# Fitting a minibinder to an anti-sigma factor antagonist

How does a small helical protein grip a surface where oily side chains lie among serines, glutamines and charged groups? Covering nonpolar surface is generally favorable, but polar groups that lose their water need new partners. That is the problem posed by this largely helical site on the anti-sigma factor antagonist from Streptosporangium subroseum.

Target sequence: MDDSAEPRFPLTAATRAGTLVMHAGGALDFEQAPRFQREIEAALATPRLSTLIIEVSQVSFWDSSGLSGLLVAFQQARTAGIHLILAGVDINLRRRLTITGLVHLFDIRPTLAHALQYPDSSPTA

Starting 75-residue minibinder: MSKNKKAMAELDKMLEKVLIKLAKNPREAQKQLEELLKIAEEMKKNGKLSEESYKFFKRQAEVLLEVAKEAIEKE

Backbone model:
């Protein structure tokens, strides 16, 4: 139980140039969604970025604001010409995306390792 | 909880009801999103919702409206 003010969205550079990984964790609810969105906007401003992977396996909770934040991230990445990948989506998040009809918008990979190995795979696969 | 956080929590609850309808009834979801934007604007005018939180919510609602409009066009 860490309640520190530390960033919940650390970024790491992948070995492949032009790829960043954002590690999301904790509760992505209405209180944290604005920060999530700001951190994604900052990451997308990285010069020469082609791919942003958002690793979400450590997110403990999603409310509607958190889910909408993923949609905003998708729109922002698409506008910037940056490929957005979601890695580590669990059964609960996949169910929420499926119920809302949004799952097909996202390039979802089973693991971060898969996303790093195959960054150019089709979003609809 | 502050007035702003209380307003955001209220908007989030209403937004969840819209998200559930987005695929199944995009026209109703569109109508409800437009209503939510009016509610959020009134909350801002009345000092219940900060300008920063209003802009954040407005951005989310506008993206969802775009999704709903695309779904309606595919009917």
């Amino acid at each position: 139980m860490d309640d520190s003010a530390e960033p919940r969205f650390p970024l790491t550079a992948a070995t492949r140039a032009g790829t960043l990984v954002m590690h999301a964790g904790g509760a992505l609810d209405f209180e944290q969604a604005p920060r999530f969105q700001r951190e994604i906007e900052a990451a997308l401003a990285t010069p020469r970025l082609s791919t942003l992977i958002i690793e979400v396996s450590q997110v403990s909770f999603w409310d509607s604001s958190g889910l909408s934040g993923l949609l905003v991230a998708f729109q922002q990445a698409r506008t910037a010409g940056i490929h957005l990948i979601l890695a580590g989506v669990d059964i609960n998040l996949r169910r929420r995306l499926t119920i809302t009809g949004l799952v097909h918008l996202f390039d979802i990979r089973p693991t971060l390792a898969h996303a790093l190995q195959y960054p150019d795979s089709s979003p609809t696969a | 909880m502050s007035k702003n956080k209380k307003a955001m929590a209220e908007l989030d609850k209403m937004l969840e009801k819209v998200l559930i309808k987005l695929a199944k009834n995009p026209r109703e979801a569109q109508k409800q999103l437009e209503e939510l934007l009016k509610i959020a604007e009134e909350m801002k005018k009345n000092g219940k919702l900060s300008e920063e939180s209003y802009k954040f919510f407005k951005r989310q609602a506008e993206v969802l409206l775009e999704v709903a409009k695309e779904a309606i066009e595919k009917e």

Every structure and binding outcome here is computed, and nothing has been measured. Target residues are always labelled as such; all others belong to the binder.

Initially, the binder's helix 1 lies against target F30, D63, S64 and S65. Its helix 3 runs from target A33, P34 and Q37 to target L71, V72 and Q75.

## 1. L19I

If I introduce L19I, does predicted binding go down?

Result: Yes, it drops. L19, in helix 1, rests against target S64, whereas the mutant cannot be placed reliably on the target. Isoleucine is equally oily but branches nearer the backbone, so shape may matter here. The starting design stays.

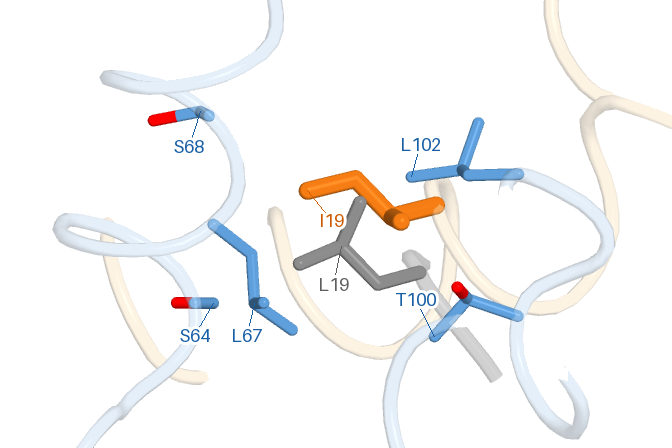
L19I near target S64, L67, S68, T100 and L102, with the old side chain gray, the new one orange and target residues blue. Throughout, dashed lines are the polar contacts of just the one model drawn; the discussion ignores those that don't recur across predictions.

## 2. F56L and E66A

Which label fits F56L with E66A: beneficial, detrimental or neutral?

Result: Detrimental, by prediction. In helix 3, F56 covers target A33, P34 and Q37, and E66 hydrogen-bonds to target Q75. Both swaps shrink a contacting side chain, but the modelled complex is too uncertain to show what follows. Neither can be blamed alone, and neither is kept.

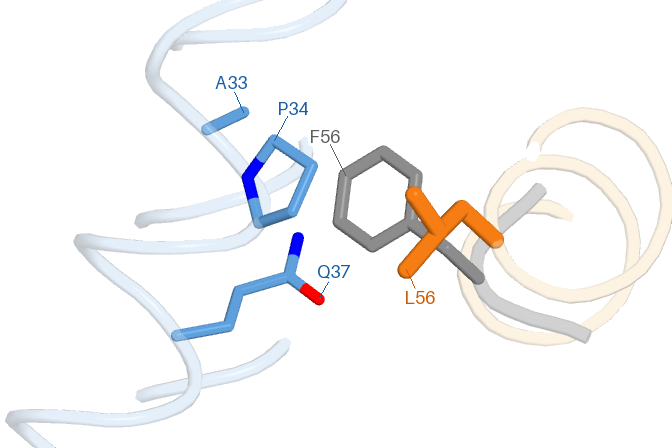
F56L beside target A33, P34 and Q37.

## 3. M8Q and F56M

Is M8Q with F56M harmful or helpful to the modelled complex?

Result: Harmful. Q8, in helix 1, still touches target F30, while M56 keeps target P34 and Q37 but loses target A33. Among other shifts, D12 leaves target F30 and E66 loses its hydrogen bond. Reduced nonpolar coverage at either swapped position could be responsible. Both swaps are discarded.

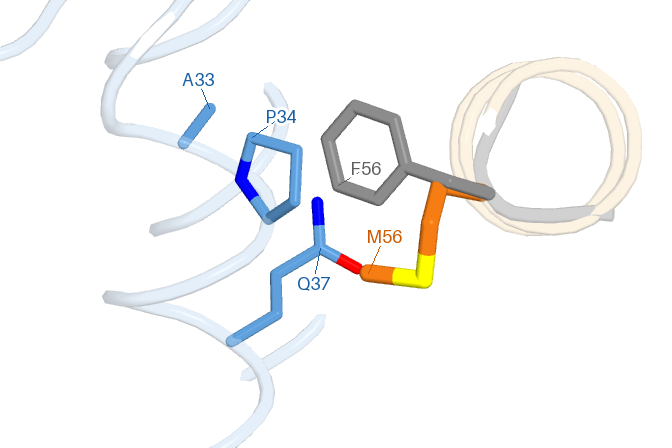
F56M beside target A33, P34 and Q37.

## 4. A9S and L64K

Would the mutant with A9S and L64K be expected to bind less well than the best design so far?

Result: Yes, far less well. A9, in helix 1, sits against target F30, and L64, in helix 3, against target L71. The mutant has no dependable bound arrangement and is dropped. Pressing a charge against leucine is a plausible cause, although the serine may contribute.

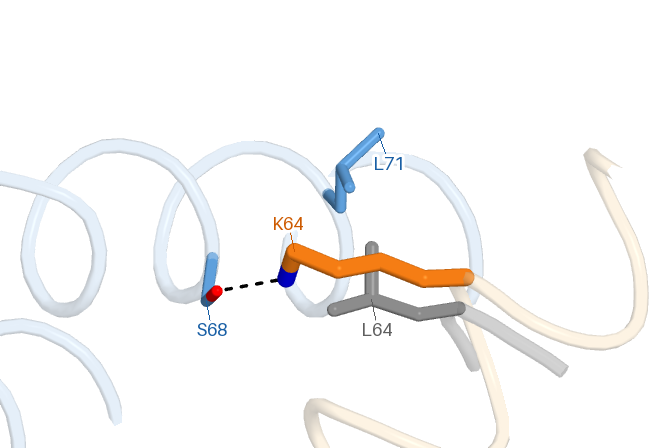
L64K beside target S68 and L71.

## 5. L15Y

Is L15Y a predicted upgrade?

Result: No, a downgrade. L15, in helix 1, fits against target S64, which tyrosine only grazes. The larger, flatter side chain apparently suits this spot less well, despite new contacts at D12 and F56. Leucine stays.

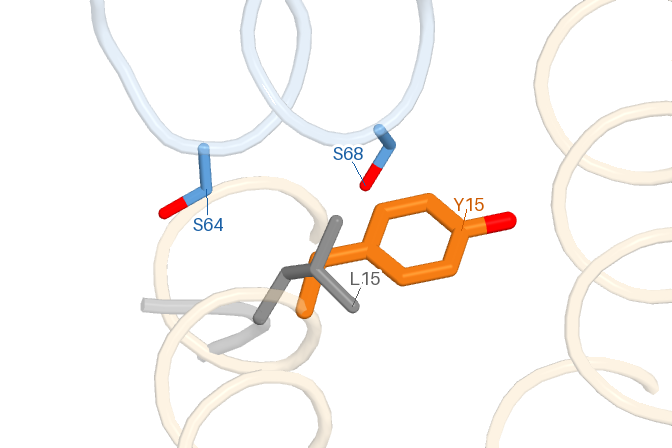
L15Y beside target S64 and S68.

## 6. A9V and L22I

Does A9V with L22I compromise computed binding?

Result: No, it is about unchanged. Along helix 1, V9 retains contact with target F30, and I22 settles against target L102, which leucine only brushes. K5 also gains a salt bridge to target E31, while D12 leaves target F30. These conservative swaps seem tolerated together, but are not carried forward.

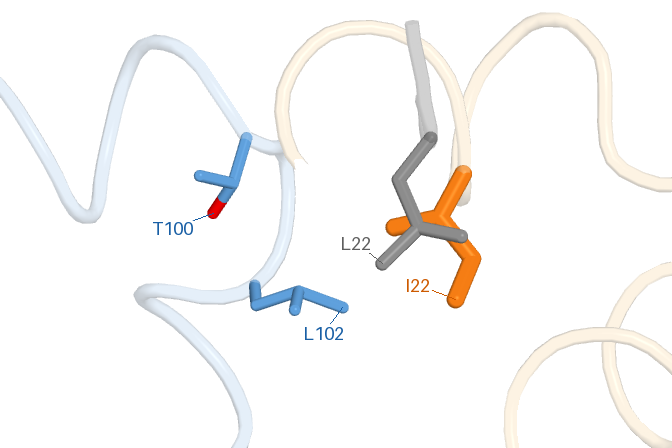
L22I beside target T100 and L102.

## 7. Q60I

If I introduce Q60I, does predicted binding fall?

Result: No, it rises. Q60, in helix 3, touches target S68 and hydrogen-bonds to the backbone of target S65. Isoleucine gives up that bond but lies against both target S68 and V72. The nonpolar fit probably outweighs the loss, even with E66 releasing target Q75. This mutant becomes the best design so far.

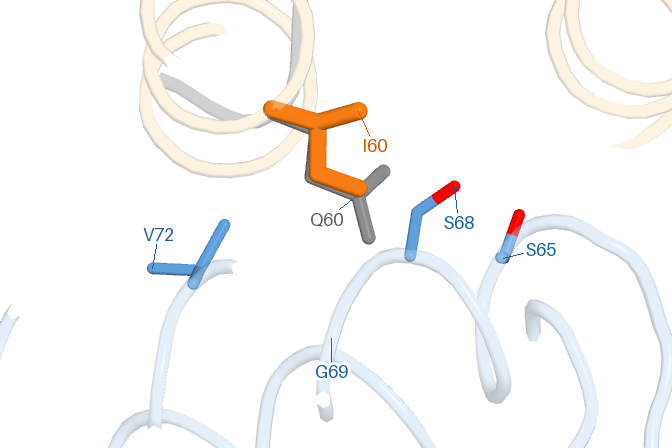
Q60I among target S65, S68, G69 and V72.

## 8. A23I and E66K

Is A23I with E66K best labelled beneficial, detrimental or neutral?

Result: Beneficial, in the prediction. A23, in helix 1, scarcely reaches the target, whereas isoleucine meets target G101 and L102. Neighboring K24 gains a hydrogen bond to the backbone of target I99. E66 has no stable partner by now, and K66 only skims target Q75. The contacts suggest that position 23 matters more, but the swaps are not tested separately. Both are carried forward.

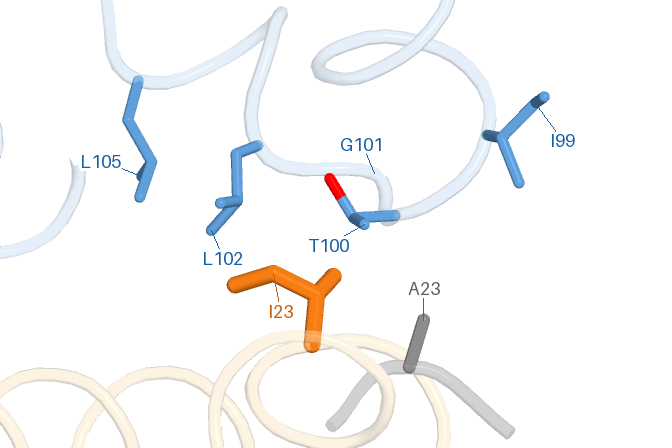
A23I near target I99, T100, G101, L102 and L105.

## 9. E16G and F56Y

Does E16G with F56Y harm or help the predicted complex?

Result: It harms it. Y56 keeps target A33 and P34 and hydrogen-bonds to the backbone of target S65, but loses target Q37. In helix 1, G16 preserves the bond from its own backbone to target S64, though L15 loses contact there. Glycine may loosen the helix, or the added hydroxyl may displace the ring. Neither swap is kept.

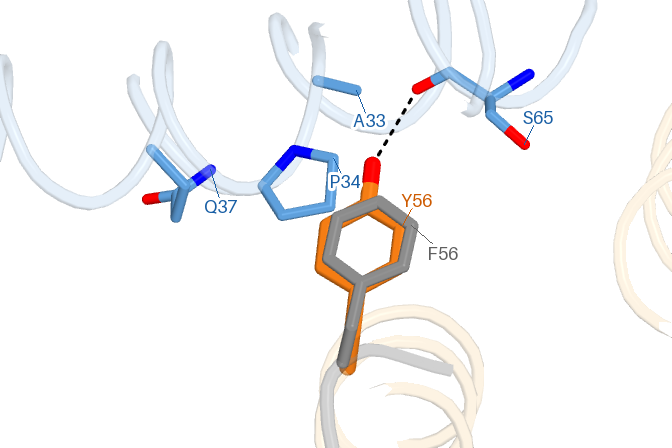
F56Y beside target A33, P34, Q37 and S65.

## 10. D12I and I20K

Would D12I with I20K be predicted to bind less well than the best design so far?

Result: Yes, less well. D12, in helix 1, hydrogen-bonds to the backbone of target S64 and S65 and to the latter's side chain, despite lying near negatively charged target D63. Isoleucine removes that repulsion but also those bonds, leaving one from its own backbone to target S64. Further along helix 1, I20 and K20 both just graze target T100. The lost bonds are a likely cost, although lysine may share the blame. Both swaps are dropped.

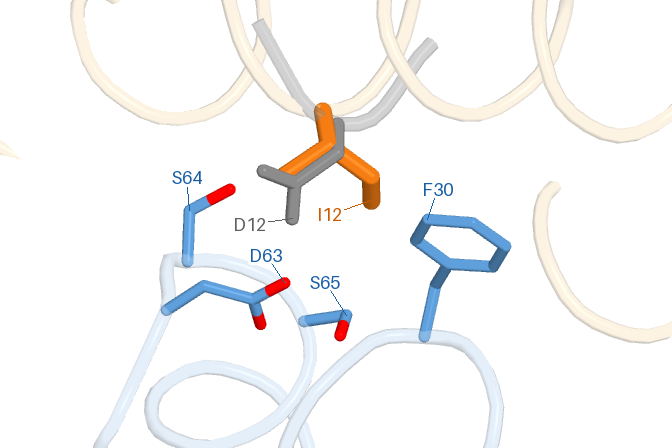
D12I among target F30, D63, S64 and S65.

## 11. V67S

Is V67S an upgrade in the model?

Result: No, a downgrade. V67, in helix 3, lightly touches target Q75 and L105, while serine makes no lasting contact. Such faint contacts explain little, though a nonpolar group may help shield the interface's edge. Valine stays.

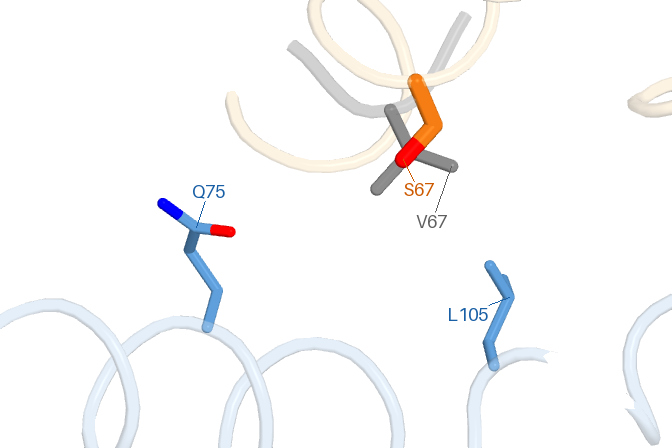
V67S near target Q75 and L105.

## 12. R59V and A71F

Does R59V with A71F compromise predicted binding?

Result: It doesn't; it strengthens it. In helix 3, position 59 trades a salt bridge with target E41 for valine's contact with target Q37. F71 just reaches target L105, where alanine has no steady partner. Exposed salt bridges often contribute little because water competes for them, which may make the trade affordable. Neither swap can take sole credit, and both join the best design so far.

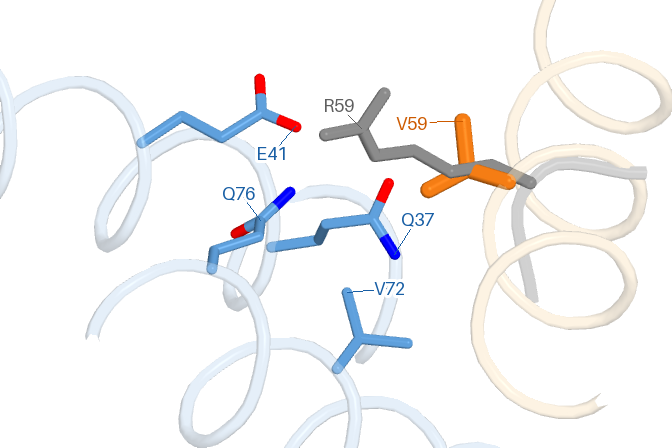
R59V among target Q37, E41, V72 and Q76.

## 13. E52K and F56N

If I introduce E52K and F56N, does computed binding go down?

Result: No, it holds about steady. In helix 3, position 52 loses its salt bridge to target R38, and N56 touches only target P34. However, the binder shifts: L15 meets target F30 and D12 adds bonds to target S64, while K5 and A9 lose contacts. The new placement may compensate, so a ring at 56 appears not to be indispensable. The swaps are not adopted.

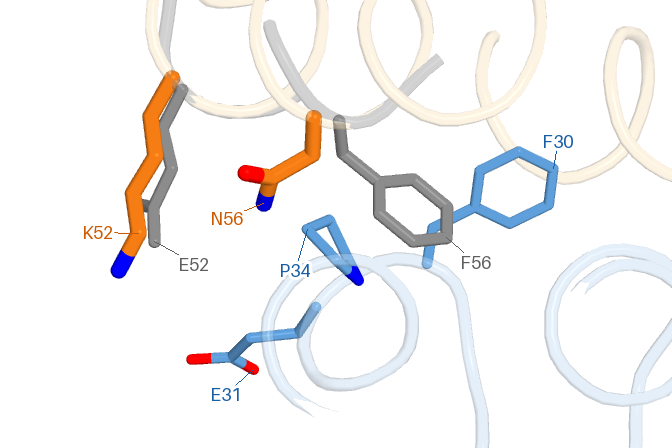
F56N and E52K with target F30, E31 and P34, the old binder laid onto the new pose.

## 14. D12Q and I20K

Which describes D12Q with I20K: beneficial, detrimental or neutral?

Result: Strongly detrimental, by prediction. Q12 still touches target F30 and D63 and bonds to target S64, but lacks aspartate's bonds to the target backbone and to target S65. K20 hardly touches target T100, while K5 leaves target E31 and V67 leaves target Q75. This pair alone cannot apportion the damage, and it is discarded.

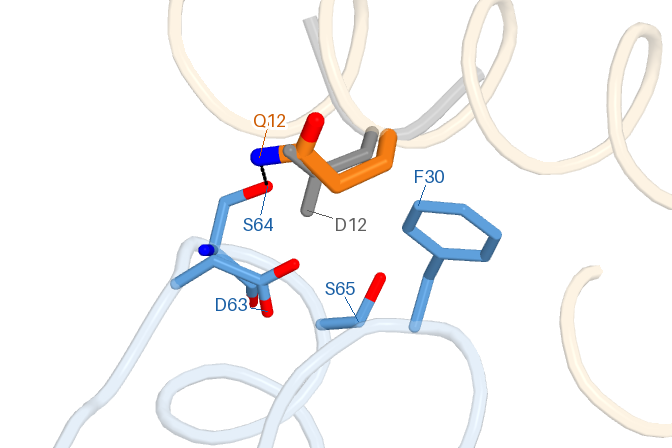
D12Q among target F30, D63, S64 and S65.

## 15. D12Q

Is D12Q alone harmful or helpful to the modelled complex?

Result: Harmful. The same hydrogen bonds disappear, although L15 gains contact with target S68. A short carboxylate probably suits the start of this target helix, where backbone NH groups lack partners, better than a longer, neutral amide. The larger drop in mutant 14 suggests that I20K adds a cost there. D12 stays.

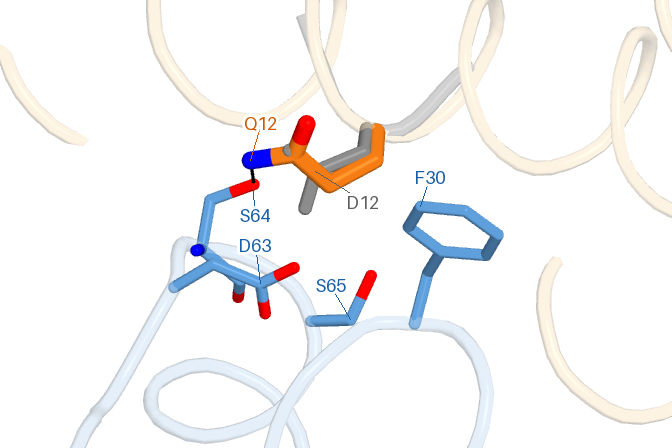
D12Q beside target F30, D63, S64 and S65.

## 16. D12Q and E70Q

Would D12Q with E70Q be expected to bind less well than the best design so far?

Result: Yes, far less well. Q12 behaves as before. In helix 3, E70 forms a salt bridge with target R78, whereas Q70 merely brushes target Q75. The drop exceeds that for D12Q alone, even though E16 gains a salt bridge to target R96, suggesting that E70's charge pair is valuable. Neither swap is kept.

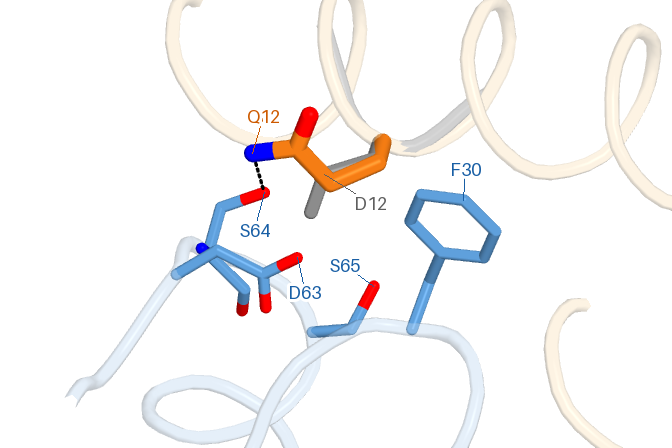
D12Q with target F30, D63, S64 and S65.

## The final design and what this target wants

The overall best is mutant 12, carrying A23I, R59V, Q60I, E66K and A71F. It is predicted to bind far better than the starting design, with a confidently modelled interface.

Final sequence: MSKNKKAMAELDKMLEKVLIKLIKNPREAQKQLEELLKIAEEMKKNGKLSEESYKFFKVIAEVLLKVAKEFIEKE

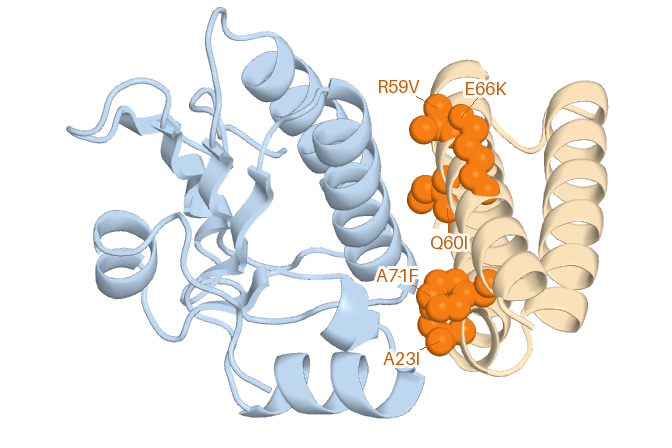
The final complex, with the target pale blue, the binder pale orange and side chains that differ from the start as orange spheres.

On helix 1, the predictions favor aspartate at 12, hydrogen-bonded to target S64 and S65 despite the nearby like charge. They prefer leucine at 15 and 19 against target S64. M8 and A9 cover target F30, K5 pairs with target E31, and I23, introduced together with K66, extends nonpolar contact to target L102.

On helix 3, they favor a nonpolar middle, most clearly isoleucine at 60 against target S68 and V72, alongside V59, V63, L64 and V67. Glutamate at 70 appears useful opposite target R78. F56 covers the patch around target P34, although it and E52 can be replaced together when the binder shifts.

The predictions argue against removing the carboxylate at 12, or placing tyrosine at 15, isoleucine at 19 or serine at 67. With less certainty, because the swaps come in pairs, they also discourage lysine at 20 or 64 and glycine at 16.